The binder covered a patch of an NlpC/P60 domain-containing protein made up of parts of two helices, the serine-rich loop between them and an arginine from a later loop. The helices offered aromatic rings, a methionine and basic side chains, while the connecting loop was mostly small and polar. All structures and binding outcomes described here were computed, not measured.

Target sequence: MSWNKNKASSYARWHAGSSSSDNCAMFVRHAIEAGGLNIGRTGEAKDYGSLLESAGFRSISSGETPQEGDVVVIQPYPGGRPEGHMAIFDGTNWFSDFQQRDMWGGPGYRSHKPPYIIYRKD

Starting minibinder sequence: QRFTEMQRLDFLEFLGKVARRLRAGRINVAKALAMLRRFGLRGATEEDVRRLKRDPAYAERLIERLQ

Computed backbone of the complex, before any changes:
């Protein structure tokens, strides 16, 4: 199975809705599948790190610049939804179930900046 | 049309979230219907959305009807 970053990120960009629908993990998983990988399914975004690693993604250091096909997994913050968050980078923008302003996706994540890991597969 | 088990689980999870947003007043019937159709439930109707809003168990029946 070969990984196609461009197909994955293009899928995410084309399917992004106009606003959040609380389906970030499902949408990012579908984008990864469009890129050629079947990573499996779990119920909450915060738990996808192990599925990504099993599919050959590796975590990158927090100082590295995001690249096309990178996937961020963000942990929940107090007062936010318990599922956490996921998004995929297309080289310019981050996408979940919508096109995000930045990696954080929304004001709650942006202000709290909870723990996160960016995953990459070459 | 038969849905795979993974598709069915995705549809159930998605429909549960739509129903919660409907009950909380965060989306209306028209927005919810557009969301359902964009997600792949193209045969869905406004009545399906109204039933989804009022009946927690309706999601499985909706998937079966469209399957």
């Amino acid at each position: 199975m070969s990984w196609n970053k461009n197909k994955a990120s293009s899928y995410a960009r084309w399917h992004a809705g106009s606003s959040s629908s609380d389906n970030c993990a499902m949408f990012v998983r579908h984008a990864i599948e469009a890129g050629g990988l079947n990573i499996g399914r779990t119920g909450e975004a915060k738990d996808y790190g192990s599925l990504l690693e099993s599919a050959g993604f590796r975590s990158i250091s927090s100082g590295e610049t995001p690249q096309e096909g990178d996937v961020v997994v963000i942990q929940p913050y107090p007062g936010g939804r318990p599922e956490g968050h996921m998004a995929i980078f297309d080289g310019t923008n981050w996408f979940s179930d919508f096109q995000q302003r930045d990696m954080w996706g929304g004001p709650g994540y942006r202000s709290h900046k909870p723990p996160y890991i960016i995953y990459r597969k070459d | 049309q038969r849905f795979t088990e993974m598709q069915r689980l995705d549809f159930l999870e998605f429909l549960g979230k739509v129903a919660r947003r409907l009950r909380a007043g965060r989306i209306n019937v028209a927005k919810a219907l557009a969301m359902l159709r964009r997600f792949g439930l193209r045969g869905a109707t406004e009545e399906d959305v109204r039933r989804l809003k009022r009946d927690p168990a309706y999601a499985e029946r909706l998937i079966e009807r469209l399957q």

Each round made one or more swaps in the parent, the best design up to that point, and was compared with it.

Round 1 swapped aspartate 10 to glutamate and phenylalanine 14 to isoleucine, both in the binder's first helix. The variant looked like a worse binder than the parent in the prediction. Neither it nor the starting design settled into a reliable position on the target, so no contacts could explain the difference, and the two swaps could not be separated. The starting design remained the parent.

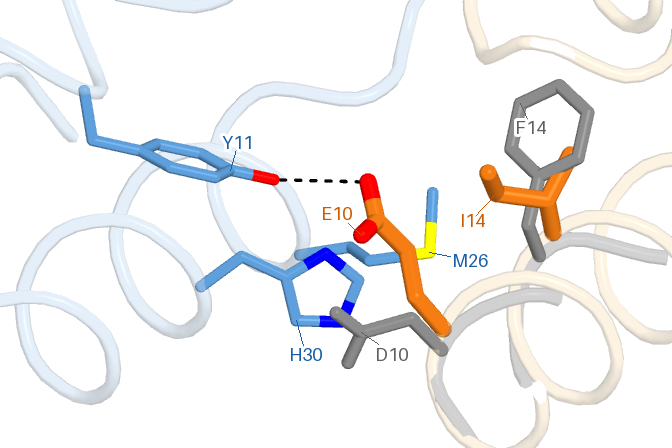
Aspartate 10 to glutamate and phenylalanine 14 to isoleucine near target Tyr11, Met26 and His30, with the old binder laid onto the new pose, old side chains gray, new ones orange and target residues blue. In every panel, a dashed line is a polar contact in that particular model; the description keeps to bonds found in a majority of the models.

Round 2 changed valine 18 to leucine in the first helix. With leucine in place, predicted binding was far stronger than for the parent. The binder now took up a defined position, although Leu18 itself made no lasting contact with the target. Leucine favors helices more than the beta-branched valine does and is a little larger, so it may have steadied the helix or its packing within the binder. The variant became the parent.

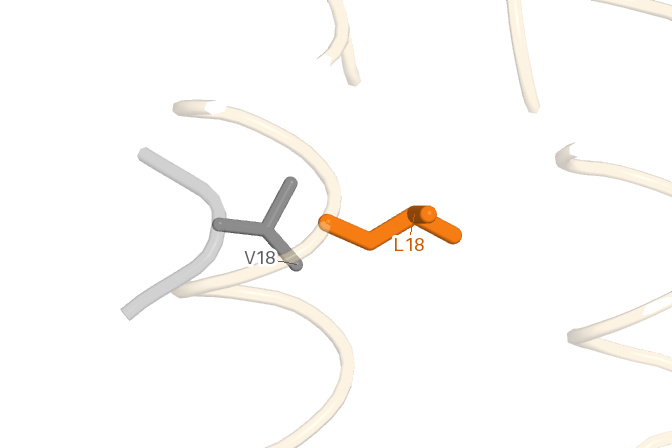
Valine 18 to leucine, with no target residue near enough to be drawn.

Round 3 paired aspartate 10 to threonine with lysine 17 to asparagine. The variant lost a great deal of predicted affinity and could no longer be placed with confidence. In the parent, binder Asp10 had formed salt bridges with target Arg29 and Arg41, hydrogen-bonded to His30 and rested against Met26. Binder Lys17 had lain against target Asp22 and hydrogen-bonded to its backbone. Both replacements were neutral, and either might have caused the loss. Neither was kept.

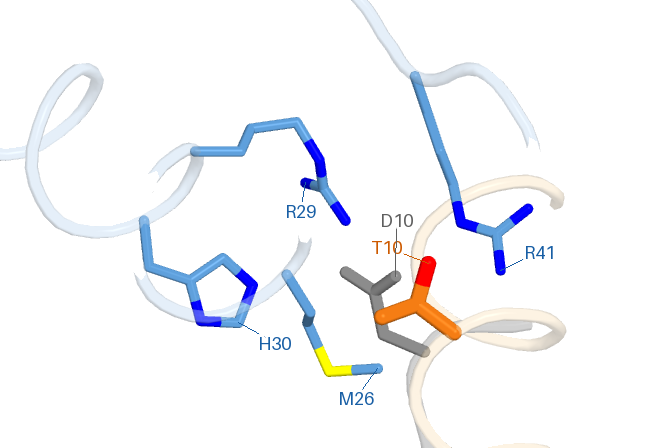
Aspartate 10 to threonine, laid onto the parent's pose, with target Met26, Arg29, His30 and Arg41.

Round 4 modified the binder through lysine 17 to glutamine alone, and its computed affinity fell sharply. With no dependable pose, there was no counterpart to the lysine's contacts with target Asp22. Glutamine can donate hydrogen bonds, but it is shorter and uncharged, which suggested that this acidic stretch of loop called for the reach and positive charge of lysine. Lys17 stayed.

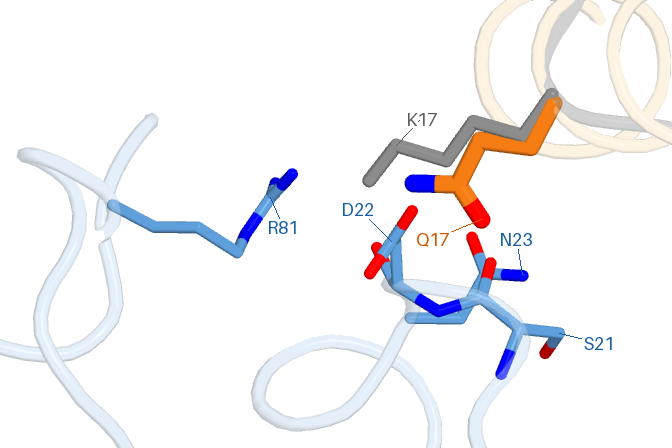
Lysine 17 to glutamine, laid onto the parent's pose, with target Ser21, Asp22, Asn23 and Arg81.

Round 5 combined phenylalanine 11 to alanine in the first helix with lysine 31 to threonine in the second. Put simply, the pair was predicted to make the binder stick more tightly. Neither position touched the target consistently before or after, so the contacts did not explain the gain, and neither swap could be credited alone. Both were carried forward.

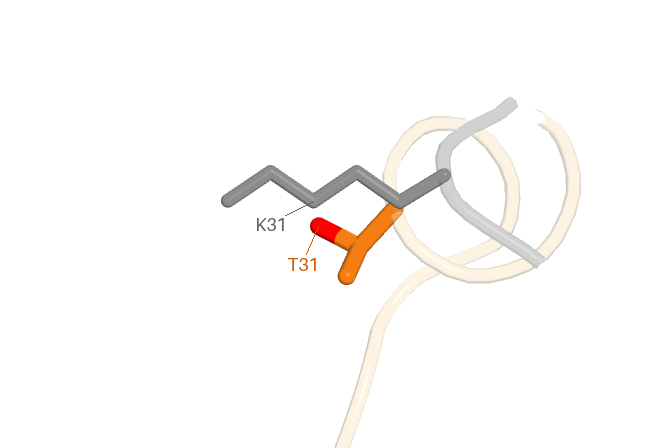
Lysine 31 to threonine, with no target residue within drawing range.

Round 6 changed phenylalanine 39 to leucine in the second helix. In the model, this variant looked like a far worse binder than the parent. Binder Phe39 had packed against target Met26 and His30, whereas the leucine met Phe27 instead. Nearby, binder Phe14 moved from target Phe27 to Asn23, and binder Asp10 stopped packing against His30. A broad, flat ring probably filled this methionine and aromatic surface in a way that the smaller, branched leucine could not. The swap was dropped.

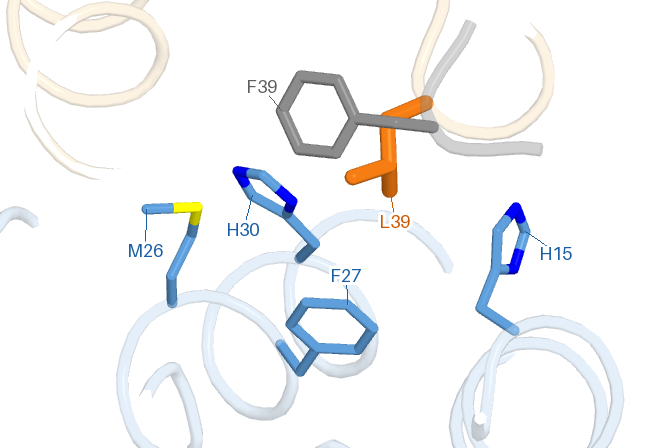
Phenylalanine 39 to leucine, with target His15, Met26, Phe27 and His30.

Round 7 took aspartate 10 to tyrosine. With tyrosine there, binding was expected to be much weaker than for the parent, and the model found no convincing placement. The aspartate had sat against target Met26 and His30, hydrogen-bonded to the histidine and paired with Arg29 and Arg41. A bulky neutral ring could not supply those salt bridges and may also have crowded the site. The parent was unchanged.

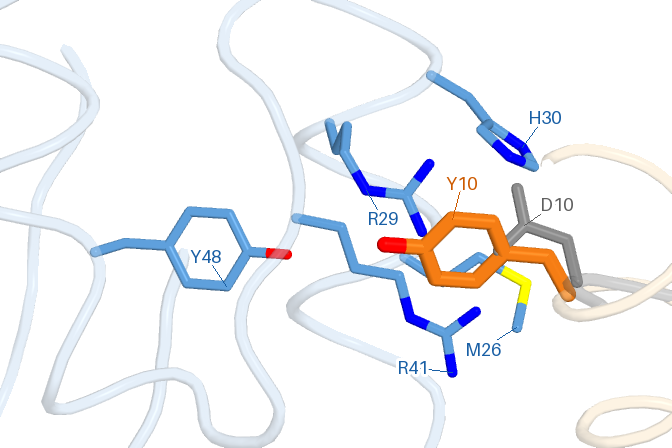
Aspartate 10 to tyrosine, laid onto the parent's pose, with target Met26, Arg29, His30, Arg41 and Tyr48.

Round 8 swapped arginine 21 to lysine in the first helix. The variant lost predicted affinity. Binder Arg21 had packed against target Ser21; the lysine kept that contact and added a hydrogen bond to the serine's backbone and a salt bridge with target Asp22. These seemingly favorable contacts did not account for the result, and the swap was not adopted in this parent.

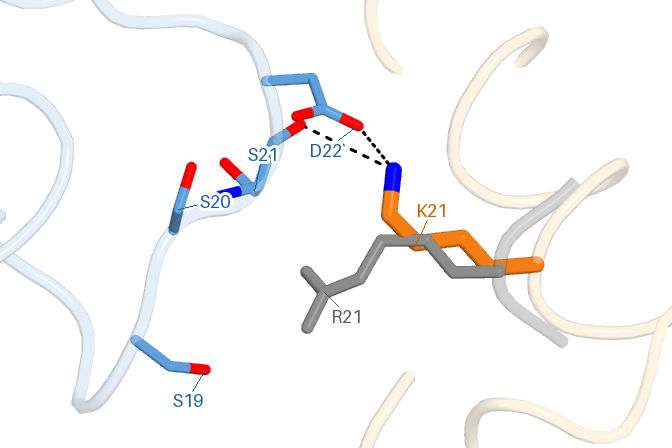
Arginine 21 to lysine, with target Ser19, Ser20, Ser21 and Asp22.

Round 9 introduced methionine 6 to glutamine in the first helix and alanine 34 to glutamate in the second, and the binder's computed affinity rose. Binder Met6 had leaned on target Arg41, while the glutamine only grazed Arg29 and Arg41. Position 34 had no persistent target contact with either side chain. A polar residue may have suited the edge of the arginine patch, but the contacts gave no clear explanation and the swaps were not tested apart. Both entered the parent.

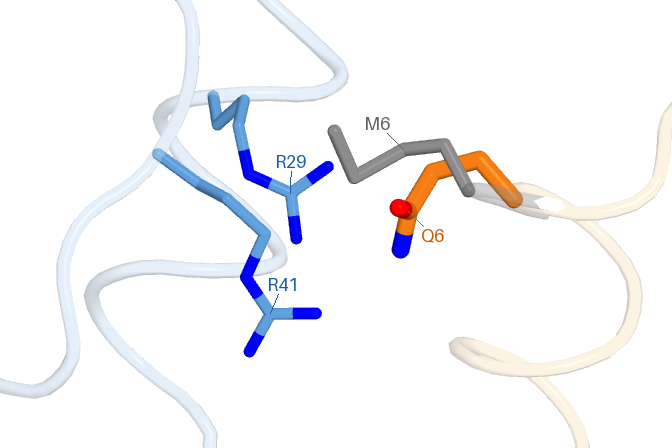
Methionine 6 to glutamine, with target Arg29 and Arg41.

Round 10 tried aspartate 10 to glutamate on its own. The swap was predicted to make the binder stick far less tightly, and its position on the target became uncertain. Glutamate kept the negative charge and added only a methylene group, yet it did not reproduce the aspartate's network with target Met26, Arg29, His30 and Arg41. Charge alone was evidently not enough, and the site seemed to need a carboxylate held close to the helix. Asp10 was retained.

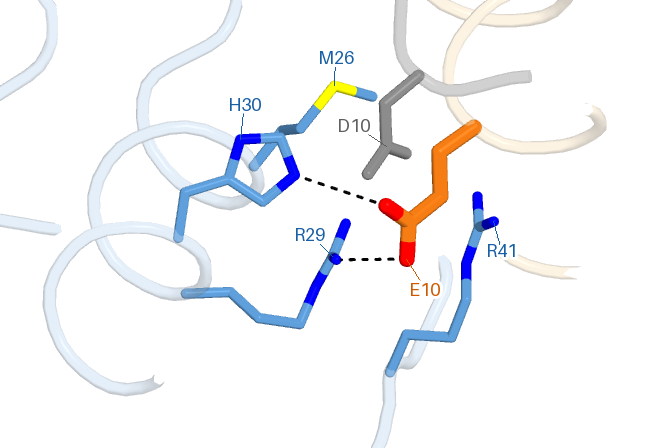
Aspartate 10 to glutamate, with target Met26, Arg29, His30 and Arg41.

Round 11 changed lysine 53 to alanine in the third helix. The modelled variant looked like neither a better nor a worse binder than the parent. Neither side chain engaged the target in any sustained way, consistent with a position outside the interface. The parent kept its lysine.

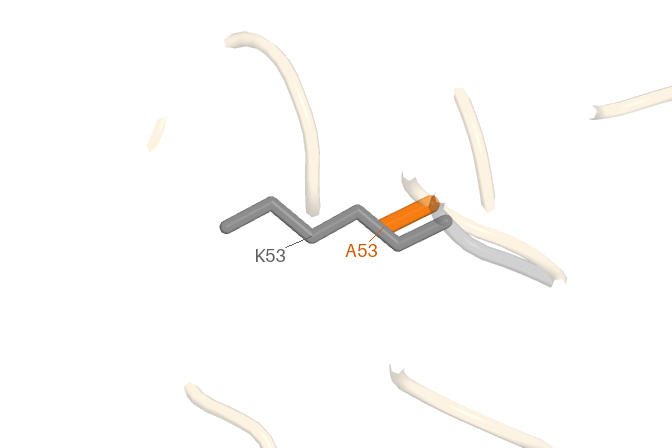
Lysine 53 to alanine, with no target residue close enough to appear.

Round 12 swapped arginine 38 to glycine in the second helix. With glycine in place, predicted binding was far weaker than for the parent, and no trustworthy pose remained. Binder Arg38 had hydrogen-bonded to the backbone of target Trp14 and Ala16 and lain along Ala16 and Gly17. Arginine's guanidinium group is well suited to the carbonyls exposed where a helix ends. Glycine removed that anchor and may also have loosened the binder's own helix. The swap was set aside.

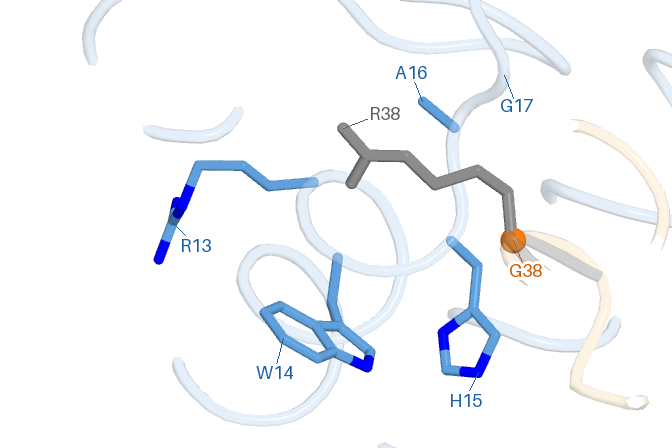
Arginine 38 to glycine, laid onto the parent's pose, with target Arg13, Trp14, His15, Ala16 and Gly17.

Round 13 paired phenylalanine 14 to histidine with arginine 38 to lysine. The variant lost much of its computed affinity, and the binder shifted on the target. Binder Phe14 had packed against target Phe27, whereas the histidine hydrogen-bonded to Asn23. Binder Lys38 bonded to the backbone of target Ser20 instead of Trp14 and Ala16.

Elsewhere, binder Gln6 gained a hydrogen bond to target Arg41, binder Glu13 a salt bridge with Arg29, and binder Lys17 a contact with Glu83. However, binder Phe39 came away from target Phe27 and His30, and binder Asp10 no longer packed against His30. The new polar contacts apparently did not make up for the lost aromatic packing and backbone anchor, though neither swap could be singled out. Both were discarded.

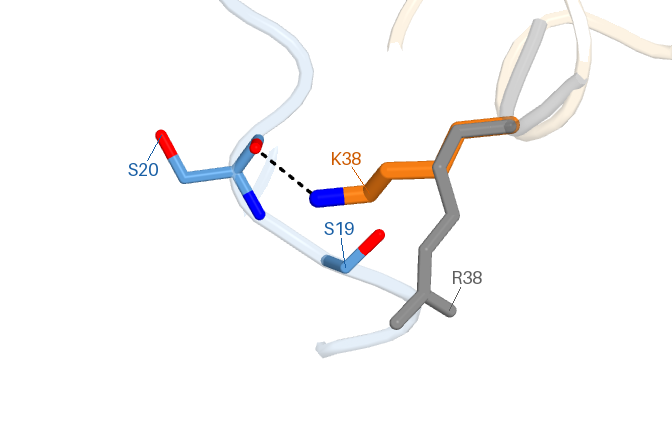
Arginine 38 to lysine, with the old binder laid onto the new pose, beside target Ser19 and Ser20.

Round 14 modified the binder through aspartate 10 to leucine and arginine 38 to lysine, and its predicted affinity fell steeply. The variant had no well-defined place on the target. Leucine could not pair with target Arg29 and Arg41 as the aspartate had, and lysine lacked the broad guanidinium that had spanned the backbone of target Trp14 and Ala16. With both sites disturbed, the loss could not be divided between them. The parent stood.

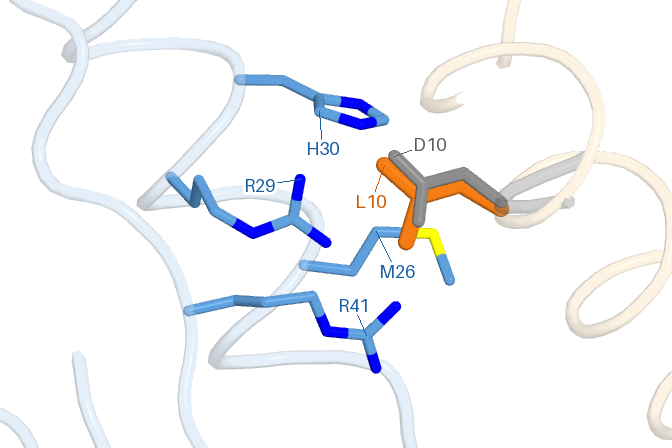
Aspartate 10 to leucine, laid onto the parent's pose, with target Met26, Arg29, His30 and Arg41.

Round 15 changed arginine 42 to lysine in the loop after the binder's second helix. In short, the binder was expected to stick about as it had before. Binder Arg42 had rested on target Trp14, and the lysine held no regular contact, so that peripheral packing seemed to contribute little. The swap was not carried forward.

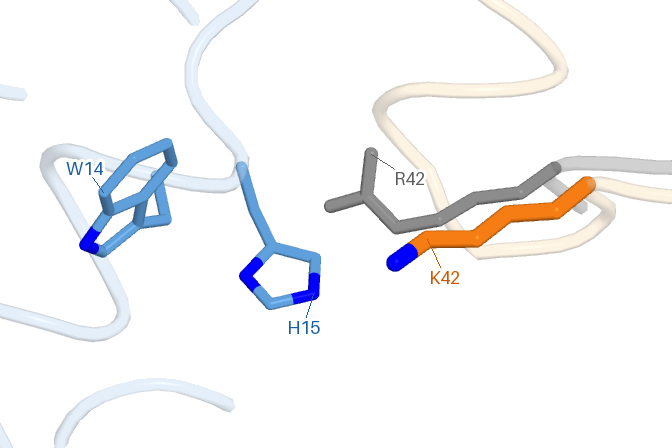
Arginine 42 to lysine, with target Trp14 and His15.

Round 16 returned to arginine 21 to lysine, now in a parent carrying Gln6 and Glu34. The variant looked like a better binder than the parent in the prediction. Here binder Arg21 had only brushed target Ser20, while the lysine packed against Ser21 and Asp22 and formed a salt bridge with Asp22. Binder Gln6 also settled against target Arg41, and binder Glu13 lost its salt bridge to that arginine.

Lysine had paired with target Asp22 in round 8 as well, so that bond alone could not explain the opposite outcomes. One possibility was that the arginine, less engaged in this background, had become cheaper to replace. Lys21 joined the parent.

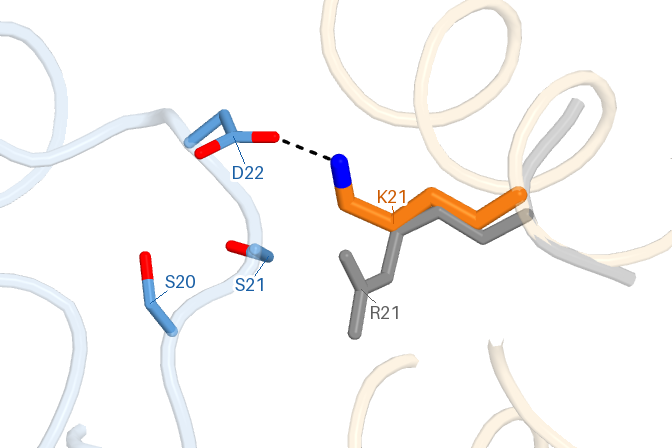
Arginine 21 to lysine, with target Ser20, Ser21 and Asp22.

Round 17 swapped glutamate 34 to arginine. With arginine in place, computed binding was far weaker than for the parent. Binder Glu34 had only skimmed target Gly17 and Ser18, and the arginine found no stable partner. Its neighbors suffered, with binder Met35 leaving target Ser21 and binder Arg38 losing its packing on target Ala16 and Gly17, although binder Asp10 and Glu13 gained salt bridges with target Arg41. Glu34 lay one helical turn from Arg38, so reversing its charge may have pushed that side chain out of position. Glu34 stayed.

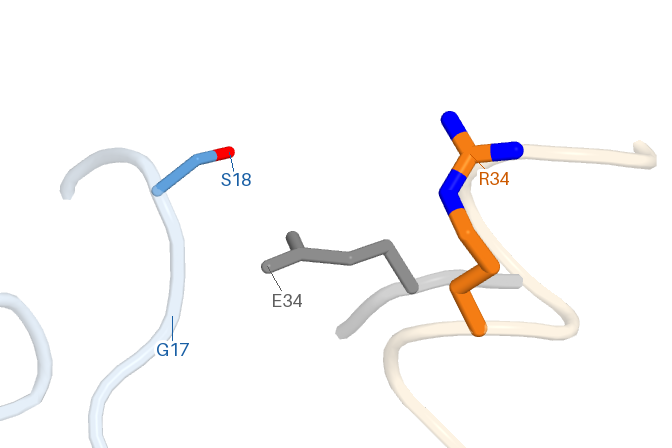
Glutamate 34 to arginine, with target Gly17 and Ser18.

Round 18 repeated arginine 38 to glycine in the parent that now carried Lys21. The variant lost predicted affinity, though less severely than in round 12. Binder Arg38 had bonded to the backbone of target Trp14 and Ala16 and packed along His15, Ala16 and Gly17; glycine came only marginally near His15 and Phe27. Binder Gln6 also left target Arg41, and binder Phe39 left Met26.

This time a pose survived, with binder Glu13 gaining a salt bridge to target Arg41 and binder Lys21 a hydrogen bond to the backbone of target Ser21. The lysine may have cushioned the loss, but the swap was not kept.

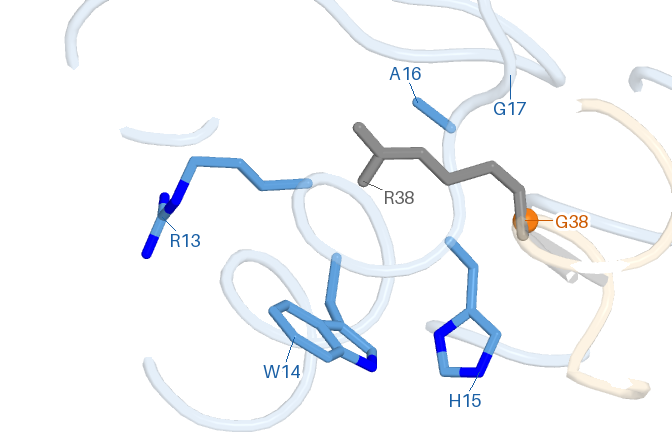
Arginine 38 to glycine, with target Arg13, Trp14, His15, Ala16 and Gly17.

The best design overall came from round 16. It carried methionine 6 to glutamine, phenylalanine 11 to alanine, valine 18 to leucine, arginine 21 to lysine, lysine 31 to threonine and alanine 34 to glutamate. It was predicted to bind far better than the starting design, with a confidently modelled interface.

Final sequence: QRFTEQQRLDALEFLGKLARKLRAGRINVATALEMLRRFGLRGATEEDVRRLKRDPAYAERLIERLQ

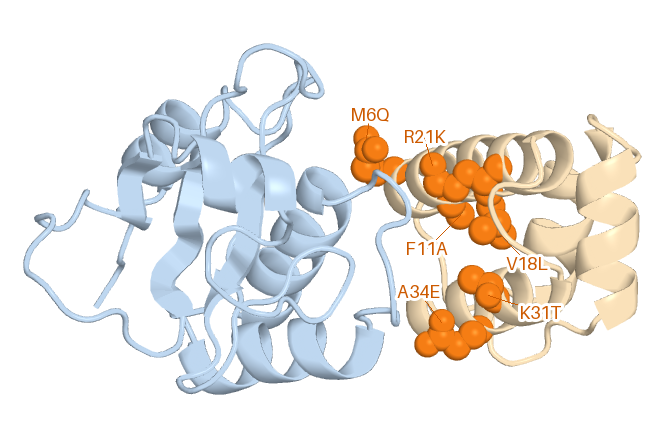
The whole final complex, with the target in pale blue, the binder in pale orange and side chains that differ from the start as orange spheres.

The predictions favored a binder that met this target with its first two helices. The first needed a short acid at position 10, where aspartate paired with target Arg29 and hydrogen-bonded to His30, and a long cation at position 17, where lysine reached target Asp22 and Asn23. The second needed arginine at 38 for the backbone of target Trp14 and Ala16, and an aromatic ring at 39 for target Met26, Phe27 and His30. Binder Gln6, Glu13, Phe14 and Met35 completed the packing, against target Arg41, Met26, Phe27 and Ser21 respectively. Leucine at binder position 18 was favored without steady target contact, and lysine at 21 only in the later background.

The predictions argued against lengthening or neutralizing binder Asp10, making Lys17 neutral, removing the side chain of Arg38, shrinking Phe39 to leucine or putting arginine at 34. Variants that replaced Phe14 or put lysine at 38 also fared worse, though always alongside another swap. Extra salt bridges appeared in several designs predicted to be weaker, so they were favored only with the central packing and backbone anchor intact.